Target, a protein-tyrosine-phosphatase from Francisellaceae: MSKVKVLFVCKGNICRSPTAHGIFRDIVKQYNLESHIDVASCGTSSRMWGHEGHGADMRTLEMAKKYDCDLSDQVSQQLEEAAFDEYDYIVAMDQENIDTMKEMFPNADFSKVSRMLEYAPAIALDDVPDPYFENNFEKVFLMIDTACQGFFEKIRLEYKL

Starting design, a 63-residue minibinder: RSLTPEQREIAAYPIGNFAENAEEDDADEFFEDLARKMGITDPDVRAELREMLDEAIEAKRNR

Co-folded model of the target and the binder:
Amino acid sequence: MSKVKVLFVCKGNICRSPTAHGIFRDIVKQYNLESHIDVASCGTSSRMWGHEGHGADMRTLEMAKKYDCDLSDQVSQQLEEAAFDEYDYIVAMDQENIDTMKEMFPNADFSKVSRMLEYAPAIALDDVPDPYFENNFEKVFLMIDTACQGFFEKIRLEYKL
Amino acid sequence: RSLTPEQREIAAYPIGNFAENAEEDDADEFFEDLARKMGITDPDVRAELREMLDEAIEAKRNR
């Protein structure tokens, strides 16, 4: 059985999607499911903003470290059209990410795309805020953590893991 | 009307990062995305933000 492939997407792949990547990776490891689930992350605009190939934002690294989540191996990657063929789930942080994907890849299969906070319905927000501009790193971390738990449960039930 | 000190602080890092690491051909697209993310719509403030970007690109060229 091939692995379930998960891709977390934000704008720059330096704040929100590295956080989701690291949290979800750690959940998968906690449940010993590394042989069943692959996790990655990228940004819609990593290359254009000059982040591609560079590490996560230091404020993101410090916030994750506070919660024992090591993001130091994260490297910003640019979202490419091939991702829509490669991944089973593409999880965006906000509607702007999705709108940008549709502009970049109008013919891609968006049935694989969901929003992070769909998996945390008790949080009364549609989008994960961009901490790069709003300086709300802990709030953002906790939102993503809650959503990652819900997403993991969905995958575990769907694939009987 | 001009960029506030707070706006300059917020813009400085992404503009510097763009100038160092990104393709100059993407400058127009980057600028529009940055201005939109910052909520900057006033033409005079937008012009100042663009000047800040252009200066960073020029400074990089001269190194």
């Amino acid at each position: 059985m091939s692995k379930v492939k998960v891709l977390f997407v934000c704008k720059g792949n330096i704040c929100r999607s590295p956080t989701a990547h690291g949290i979800f990776r750690d959940i998968v490891k906690q449940y010993n499911l590394e042989s069943h689930i692959d996790v990655a992350s990228c940004g819609t605009s990593s290359r254009m903003w000059g982040h591609e190939g560079h590490g996560a934002d230091m404020r993101t690294l410090e916030m994750a470290k506070k919660y024992d989540c090591d993001l130091s191996d994260q490297v910003s990657q640019q979202l490419e059209e091939a991702a829509f063929d490669e991944y089973d789930y593409i999880v965006a942080m906000d509607q702007e990410n999705i709108d940008t994907m549709k502009e970049m890849f109008p013919n891609a299969d968006f049935s694989k795309v969901s929003r992070m906070l769909e998996y945390a319905p008790a949080i009364a927000l549609d989008d994960v805020p961009d901490p790069y501009f709003e300086n709300n790193f802990e709030k953002v971390f906790l939102m993503i953590d809650t959503a990652c738990q819900g997403f993991f449960e969905k995958i575990r039930l769907e694939y009987k893991l | 009307r001009s960029l506030t000190p707070e706006q300059r602080e917020i813009a400085a890092y992404p503009i510097g990062n763009f100038a160092e690491n990104a393709e100059e051909d993407d400058a127009d697209e980057f600028f529009e995305d940055l201005a939109r993310k910052m909520g900057i719509t006033d033409p005079d403030v937008r012009a100042e933000l663009r000047e800040m970007l252009d200066e960073a690109i020029e400074a990089k060229r001269n190194r």

The target site includes R47, M48, W49, E96, Y132 and F133 in helices, and K11, G50, H51, H54 and D130 in loops. Binder helices 1 and 2 lie against it. Every structure and outcome here is a computer prediction, with nothing measured in a lab. Each round mutates the parent, the best design so far.

Problem: What follows from A to N at position 22, in a binder loop?

Solution: The modelled interface deteriorates sharply, and the parent stays. Binder A22 only grazes target R47, M48 and G50, yet the variant cannot be placed reliably. There may be too little room for a larger, polar side chain.

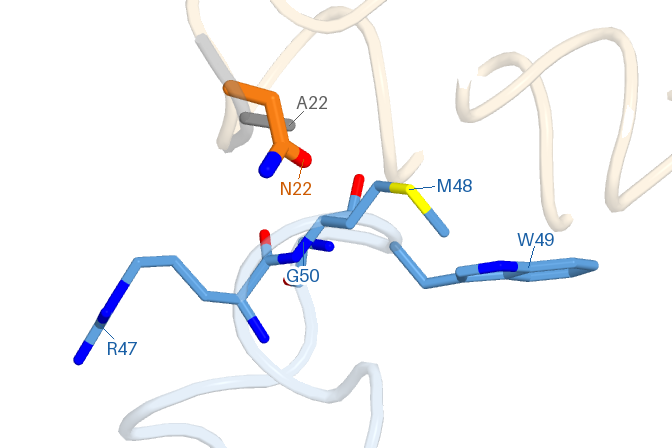
A to N at position 22, overlaid on the parent's pose near target R47, M48, W49 and G50, with the old side chain gray, the new orange and target residues blue. The close-ups each come from a single predicted structure, whose polar contacts are dashed; the text counts only contacts that most of the models share.

Problem: How does F to Q at position 30, in helix 2, fare?

Solution: The variant is expected to be a much weaker binder and is dropped. Binder F30 rests against target W49, while glutamine leaves the binding arrangement uncertain. A polar amide is probably a poor substitute for a phenyl ring beside tryptophan.

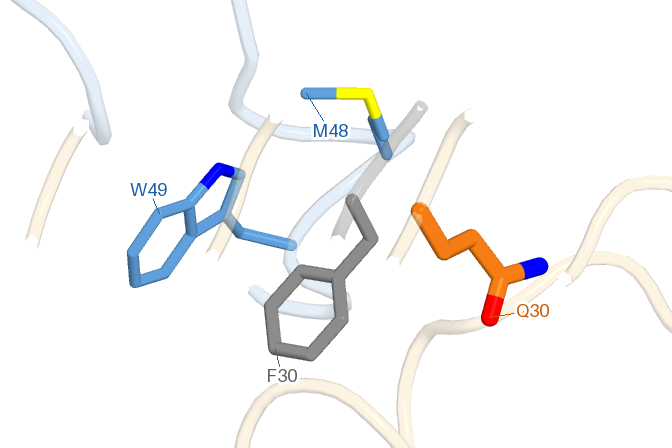
F to Q at position 30, overlaid on the parent's pose near target M48 and W49.

Problem: What does D to Y at position 26, in helix 2, do?

Solution: The modelled interface improves, making this the new parent. Aspartate contacts target M48, whereas tyrosine reaches both M48 and R47. Its broad ring plausibly offers more surface to these long side chains.

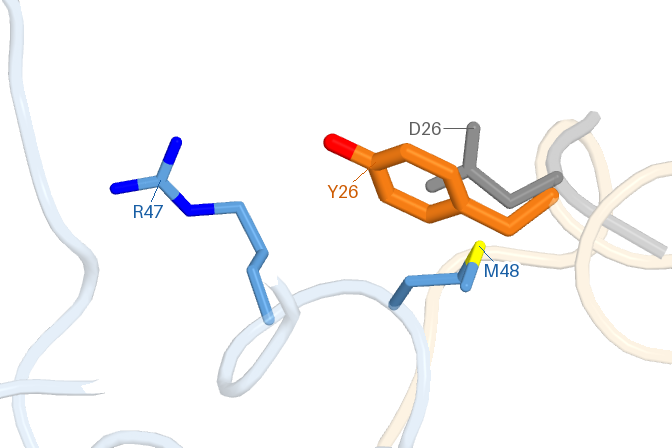
D to Y at position 26, with target R47 and M48.

Problem: What comes of N to V at position 17, in helix 1?

Solution: A stronger binder is expected, and the mutation is kept. Asparagine hydrogen-bonds to target H51 and the backbone of W49 and G50, while valine simply sits against G50. Those bonds may barely repay the cost of taking polar groups out of water, so a compact nonpolar group could serve better.

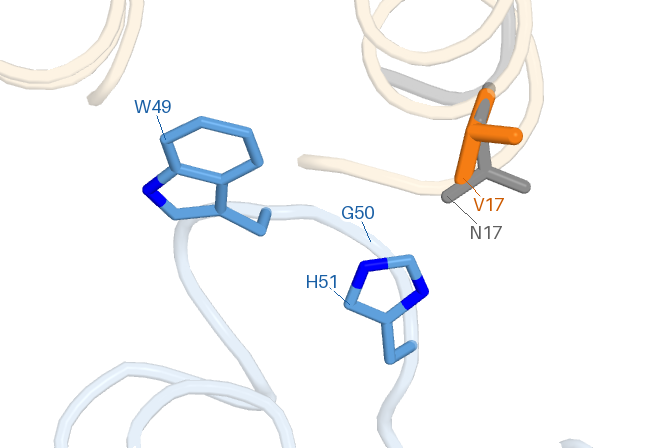
N to V at position 17, with target W49, G50 and H51.

Problem: What is the effect of F to L at position 30?

Solution: The modelled interface deteriorates greatly, so F30 stays. Leucine still touches target W49, and the contacts alone do not explain the loss. Its branched shape may match tryptophan less well than a flat ring does.

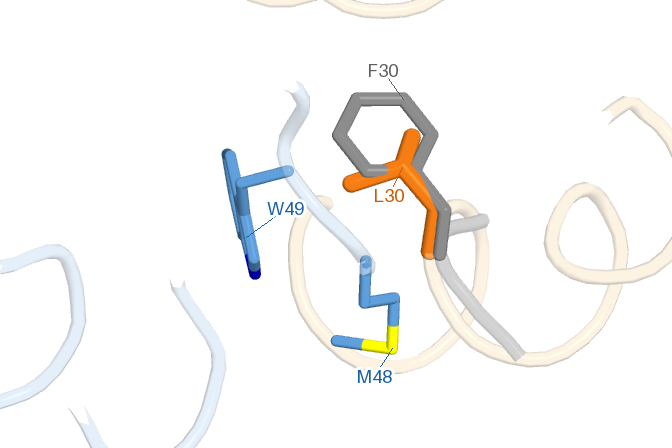
F to L at position 30, with target M48 and W49.

Problem: How does the design respond to T to S at position 4, in a loop?

Solution: The modelled interface is essentially unchanged, and the parent is retained. Neither residue keeps contact with the target, which probably explains why losing a methyl group matters little.

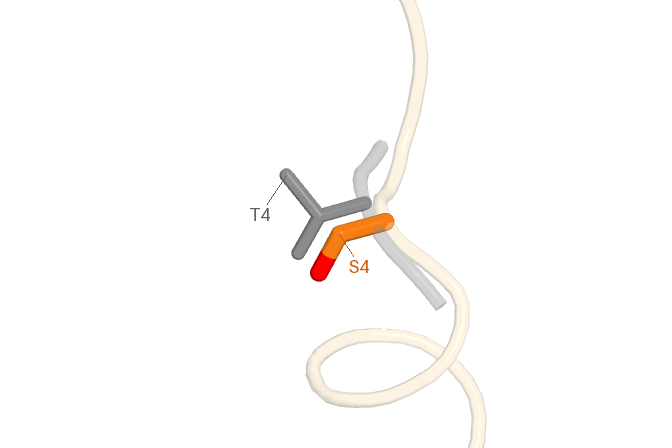
T to S at position 4, with no target residue near enough to draw.

Problem: What happens with D to A at position 33, in helix 2?

Solution: The variant is expected to be a weaker binder and is set aside. Binder D33 forms a salt bridge with target K11, hydrogen-bonds to W49 and lies against M48 and W49. Alanine keeps only the packing against W49. Binder K37 also replaces binder R36 as the positive charge close to target K11. The lost interactions apparently outweigh any relief from removing a negative charge near target E96.

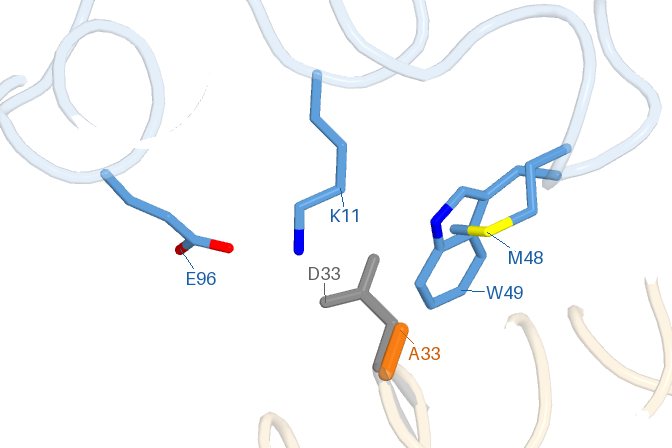
D to A at position 33, with target K11, M48, W49 and E96.

Problem: Where does F to Y at position 30 lead?

Solution: The modelled interface deteriorates, and the parent stands. Tyrosine still meets target W49, but binder Y13 loses its contact with target Y132. Accommodating the added hydroxyl may shift how the binder sits.

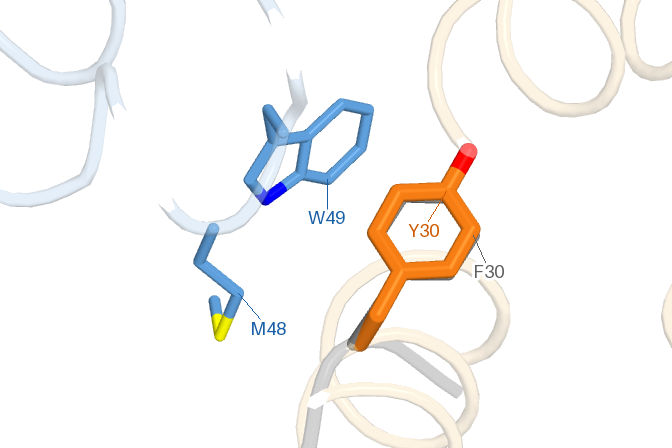
F to Y at position 30, with target M48 and W49.

Problem: What results from pairing I to Y at position 10, in helix 1, with L to E at position 34, in helix 2?

Solution: A much weaker binder is expected, and neither mutation is kept. In the parent, binder I10 contacts target F133, and binder L34 contacts target W49 and F133. The variant has no dependable placement. A charge among those rings could be costly, as could extra bulk at position 10, but this round cannot separate the two.

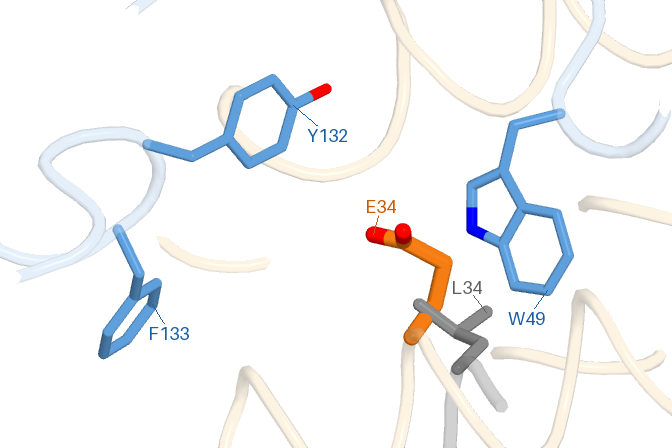
L to E at position 34, with target W49, Y132 and F133.

Problem: How does V to Y at position 17 compare with the parent?

Solution: The modelled interface deteriorates, so valine remains. Tyrosine touches target H51 as well as G50, but binder N21 loses its hydrogen bond to the target G50 backbone and its contact with target H54. Binder K37 also comes near the like-charged target R16. The large ring may gain its contact by displacing a neighbor.

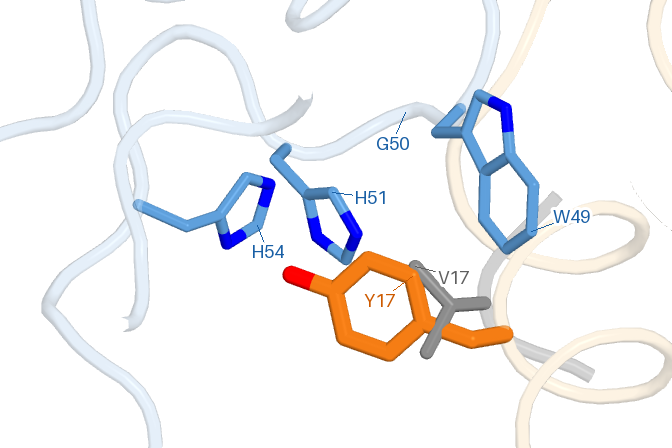
V to Y at position 17, with target W49, G50, H51 and H54.

Problem: What does R to Y at position 36, in helix 2, bring?

Solution: Predicted binding is about the same, and the parent stays. Arginine forms a salt bridge with target E96 but lies near the positive target K11, while tyrosine only brushes E96. Losing an attraction and a repulsion together may roughly cancel.

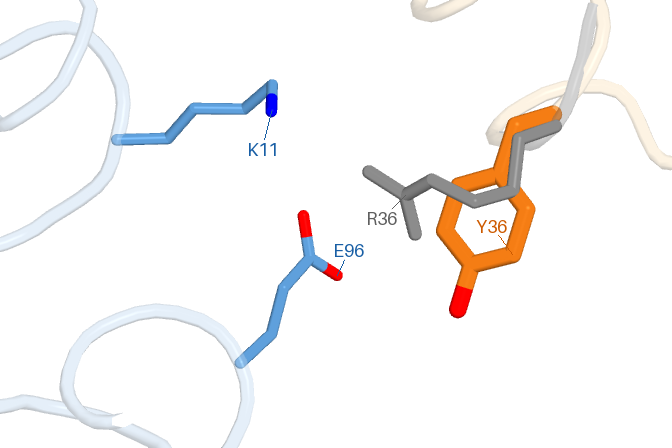
R to Y at position 36, with target K11 and E96.

Problem: What follows from F to M at position 30?

Solution: This variant is expected to be a weaker binder and is not kept. Methionine maintains contact with target W49, and binder M38 gains one with target F133. Since glutamine, leucine and tyrosine also fall short, the position seems to favor a flat ring without a polar tip.

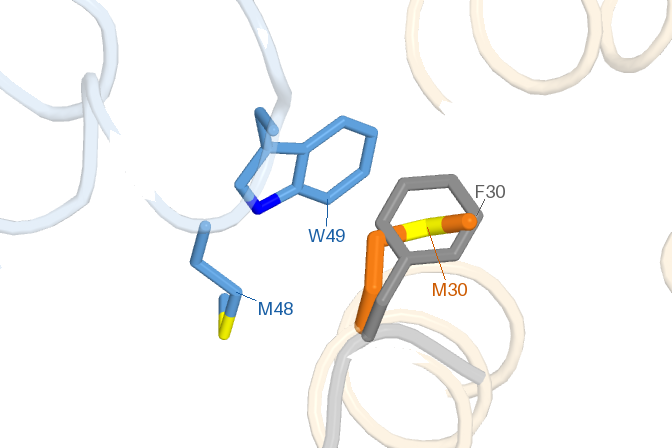
F to M at position 30, with target M48 and W49.

Problem: How does Y to G at position 13, in helix 1, turn out?

Solution: The modelled interface holds roughly steady, and the parent is retained. Tyrosine leans on target Y132, which glycine hardly reaches. That ring contact appears to contribute little.

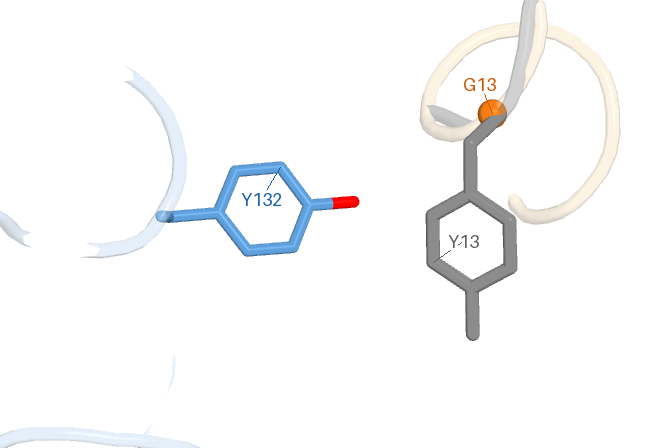
Y to G at position 13, with target Y132.

Problem: What is the effect of K to G at position 37, in helix 2?

Solution: Expected binding is much the same, so lysine stays. It forms salt bridges with target E96 and D130 and lies against K11 and F133, whereas glycine merely skims F133. Binder M38 gains contact with target F133, and binder Y13 loses target Y132. The methionine may compensate, or the salt bridges may be worth little.

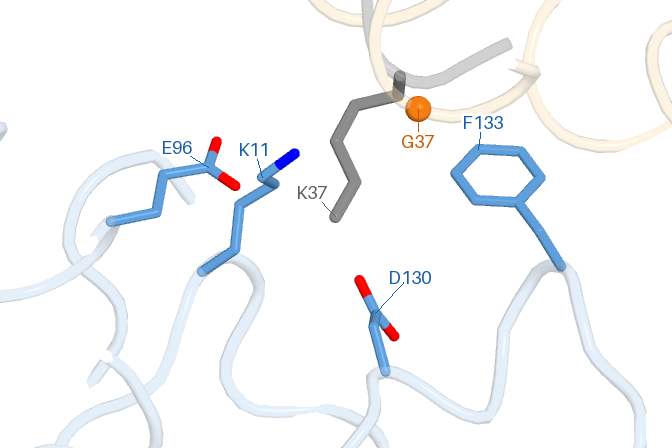
K to G at position 37, with target K11, E96, D130 and F133.

Problem: What comes of reversing the charge, with K to D at position 37?

Solution: The modelled interface is about as good as before, and the parent stands. Aspartate keeps contact with target F133 and trades lysine's salt bridges for one with target K11, while sitting near the negative E96. With both charges nearby on the target, neither sign seems preferred.

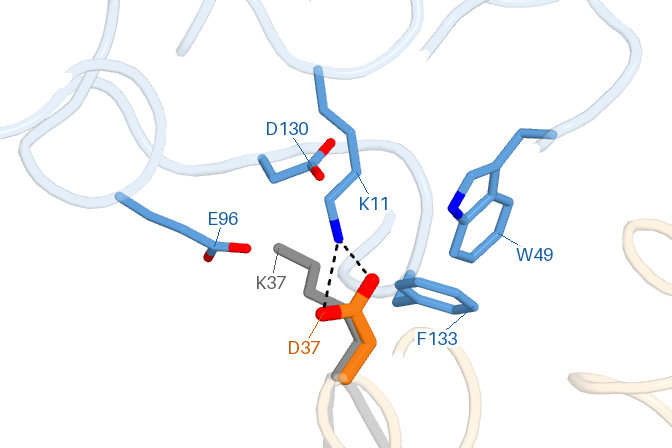
K to D at position 37, with target K11, W49, E96, D130 and F133.

Problem: What results from pairing Y to H at position 13 with P to A at position 14, both in helix 1?

Solution: The modelled interface improves, and both mutations enter the parent. Like their predecessors, binder H13 contacts target Y132 and binder A14 contacts target W49 and Y132. Target F133 gains binder M38 and loses binder L34. Alanine generally suits a helix better than proline and may help it settle, but neither mutation is tested alone.

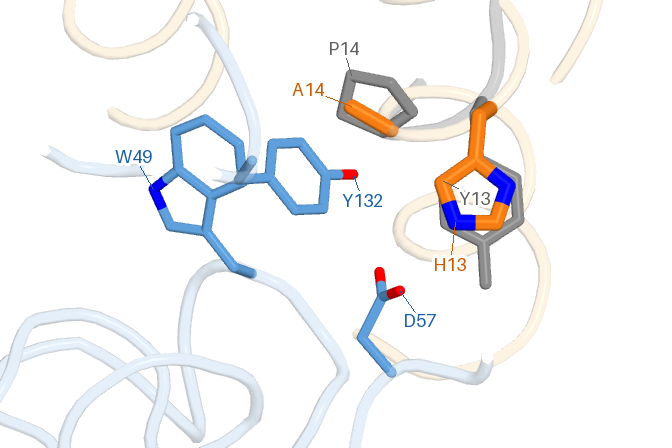
Y to H at position 13 and P to A at position 14, with target W49, D57 and Y132.

Problem: How does H to T at position 13 fare?

Solution: Predicted binding barely moves, and histidine remains. It rests on target Y132, which threonine only grazes. Together with the glycine round, this suggests a tolerant position.

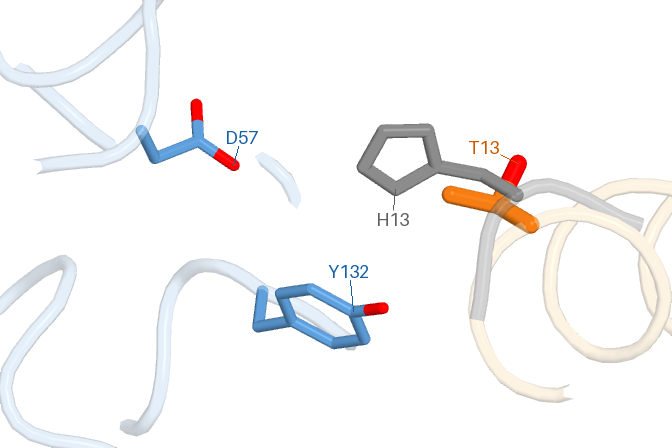
H to T at position 13, with target D57 and Y132.

The best design overall: RSLTPEQREIAAHAIGVFAENAEEDYADEFFEDLARKMGITDPDVRAELREMLDEAIEAKRNR

It carries Y to H at position 13, P to A at position 14, N to V at position 17 and D to Y at position 26. Its interface is predicted with confidence, and it is expected to be a much stronger binder than the start.

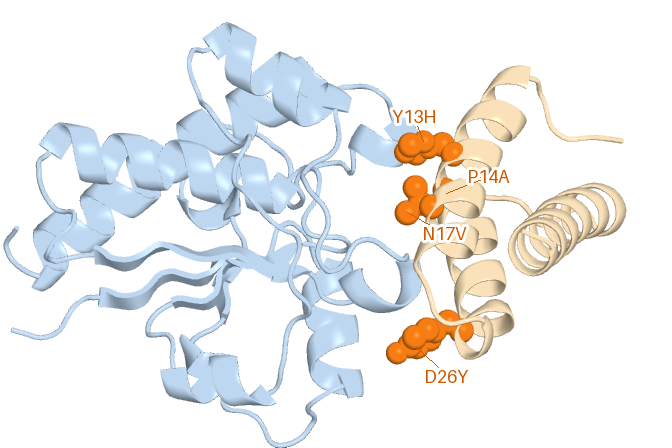
The final complex, with the target pale blue, the binder pale orange and side chains that differ from the start as orange spheres.

The predictions favor a binder built around target W49, with phenylalanine at binder position 30 and an aspartate at 33 that also pairs with target K11. They favor tyrosine at 26 against target R47 and M48, compact valine at 17 against target G50, and histidine at 13 together with alanine at 14. Binder positions 4, 13, 36 and 37 tolerate the substitutions tried, even where salt bridges are lost. The changes to avoid are replacing F30, even with a similar residue, trimming D33 to alanine, putting asparagine at 22 or a bulky ring at 17, and combining tyrosine at 10 with glutamate at 34 beside the target's aromatic patch.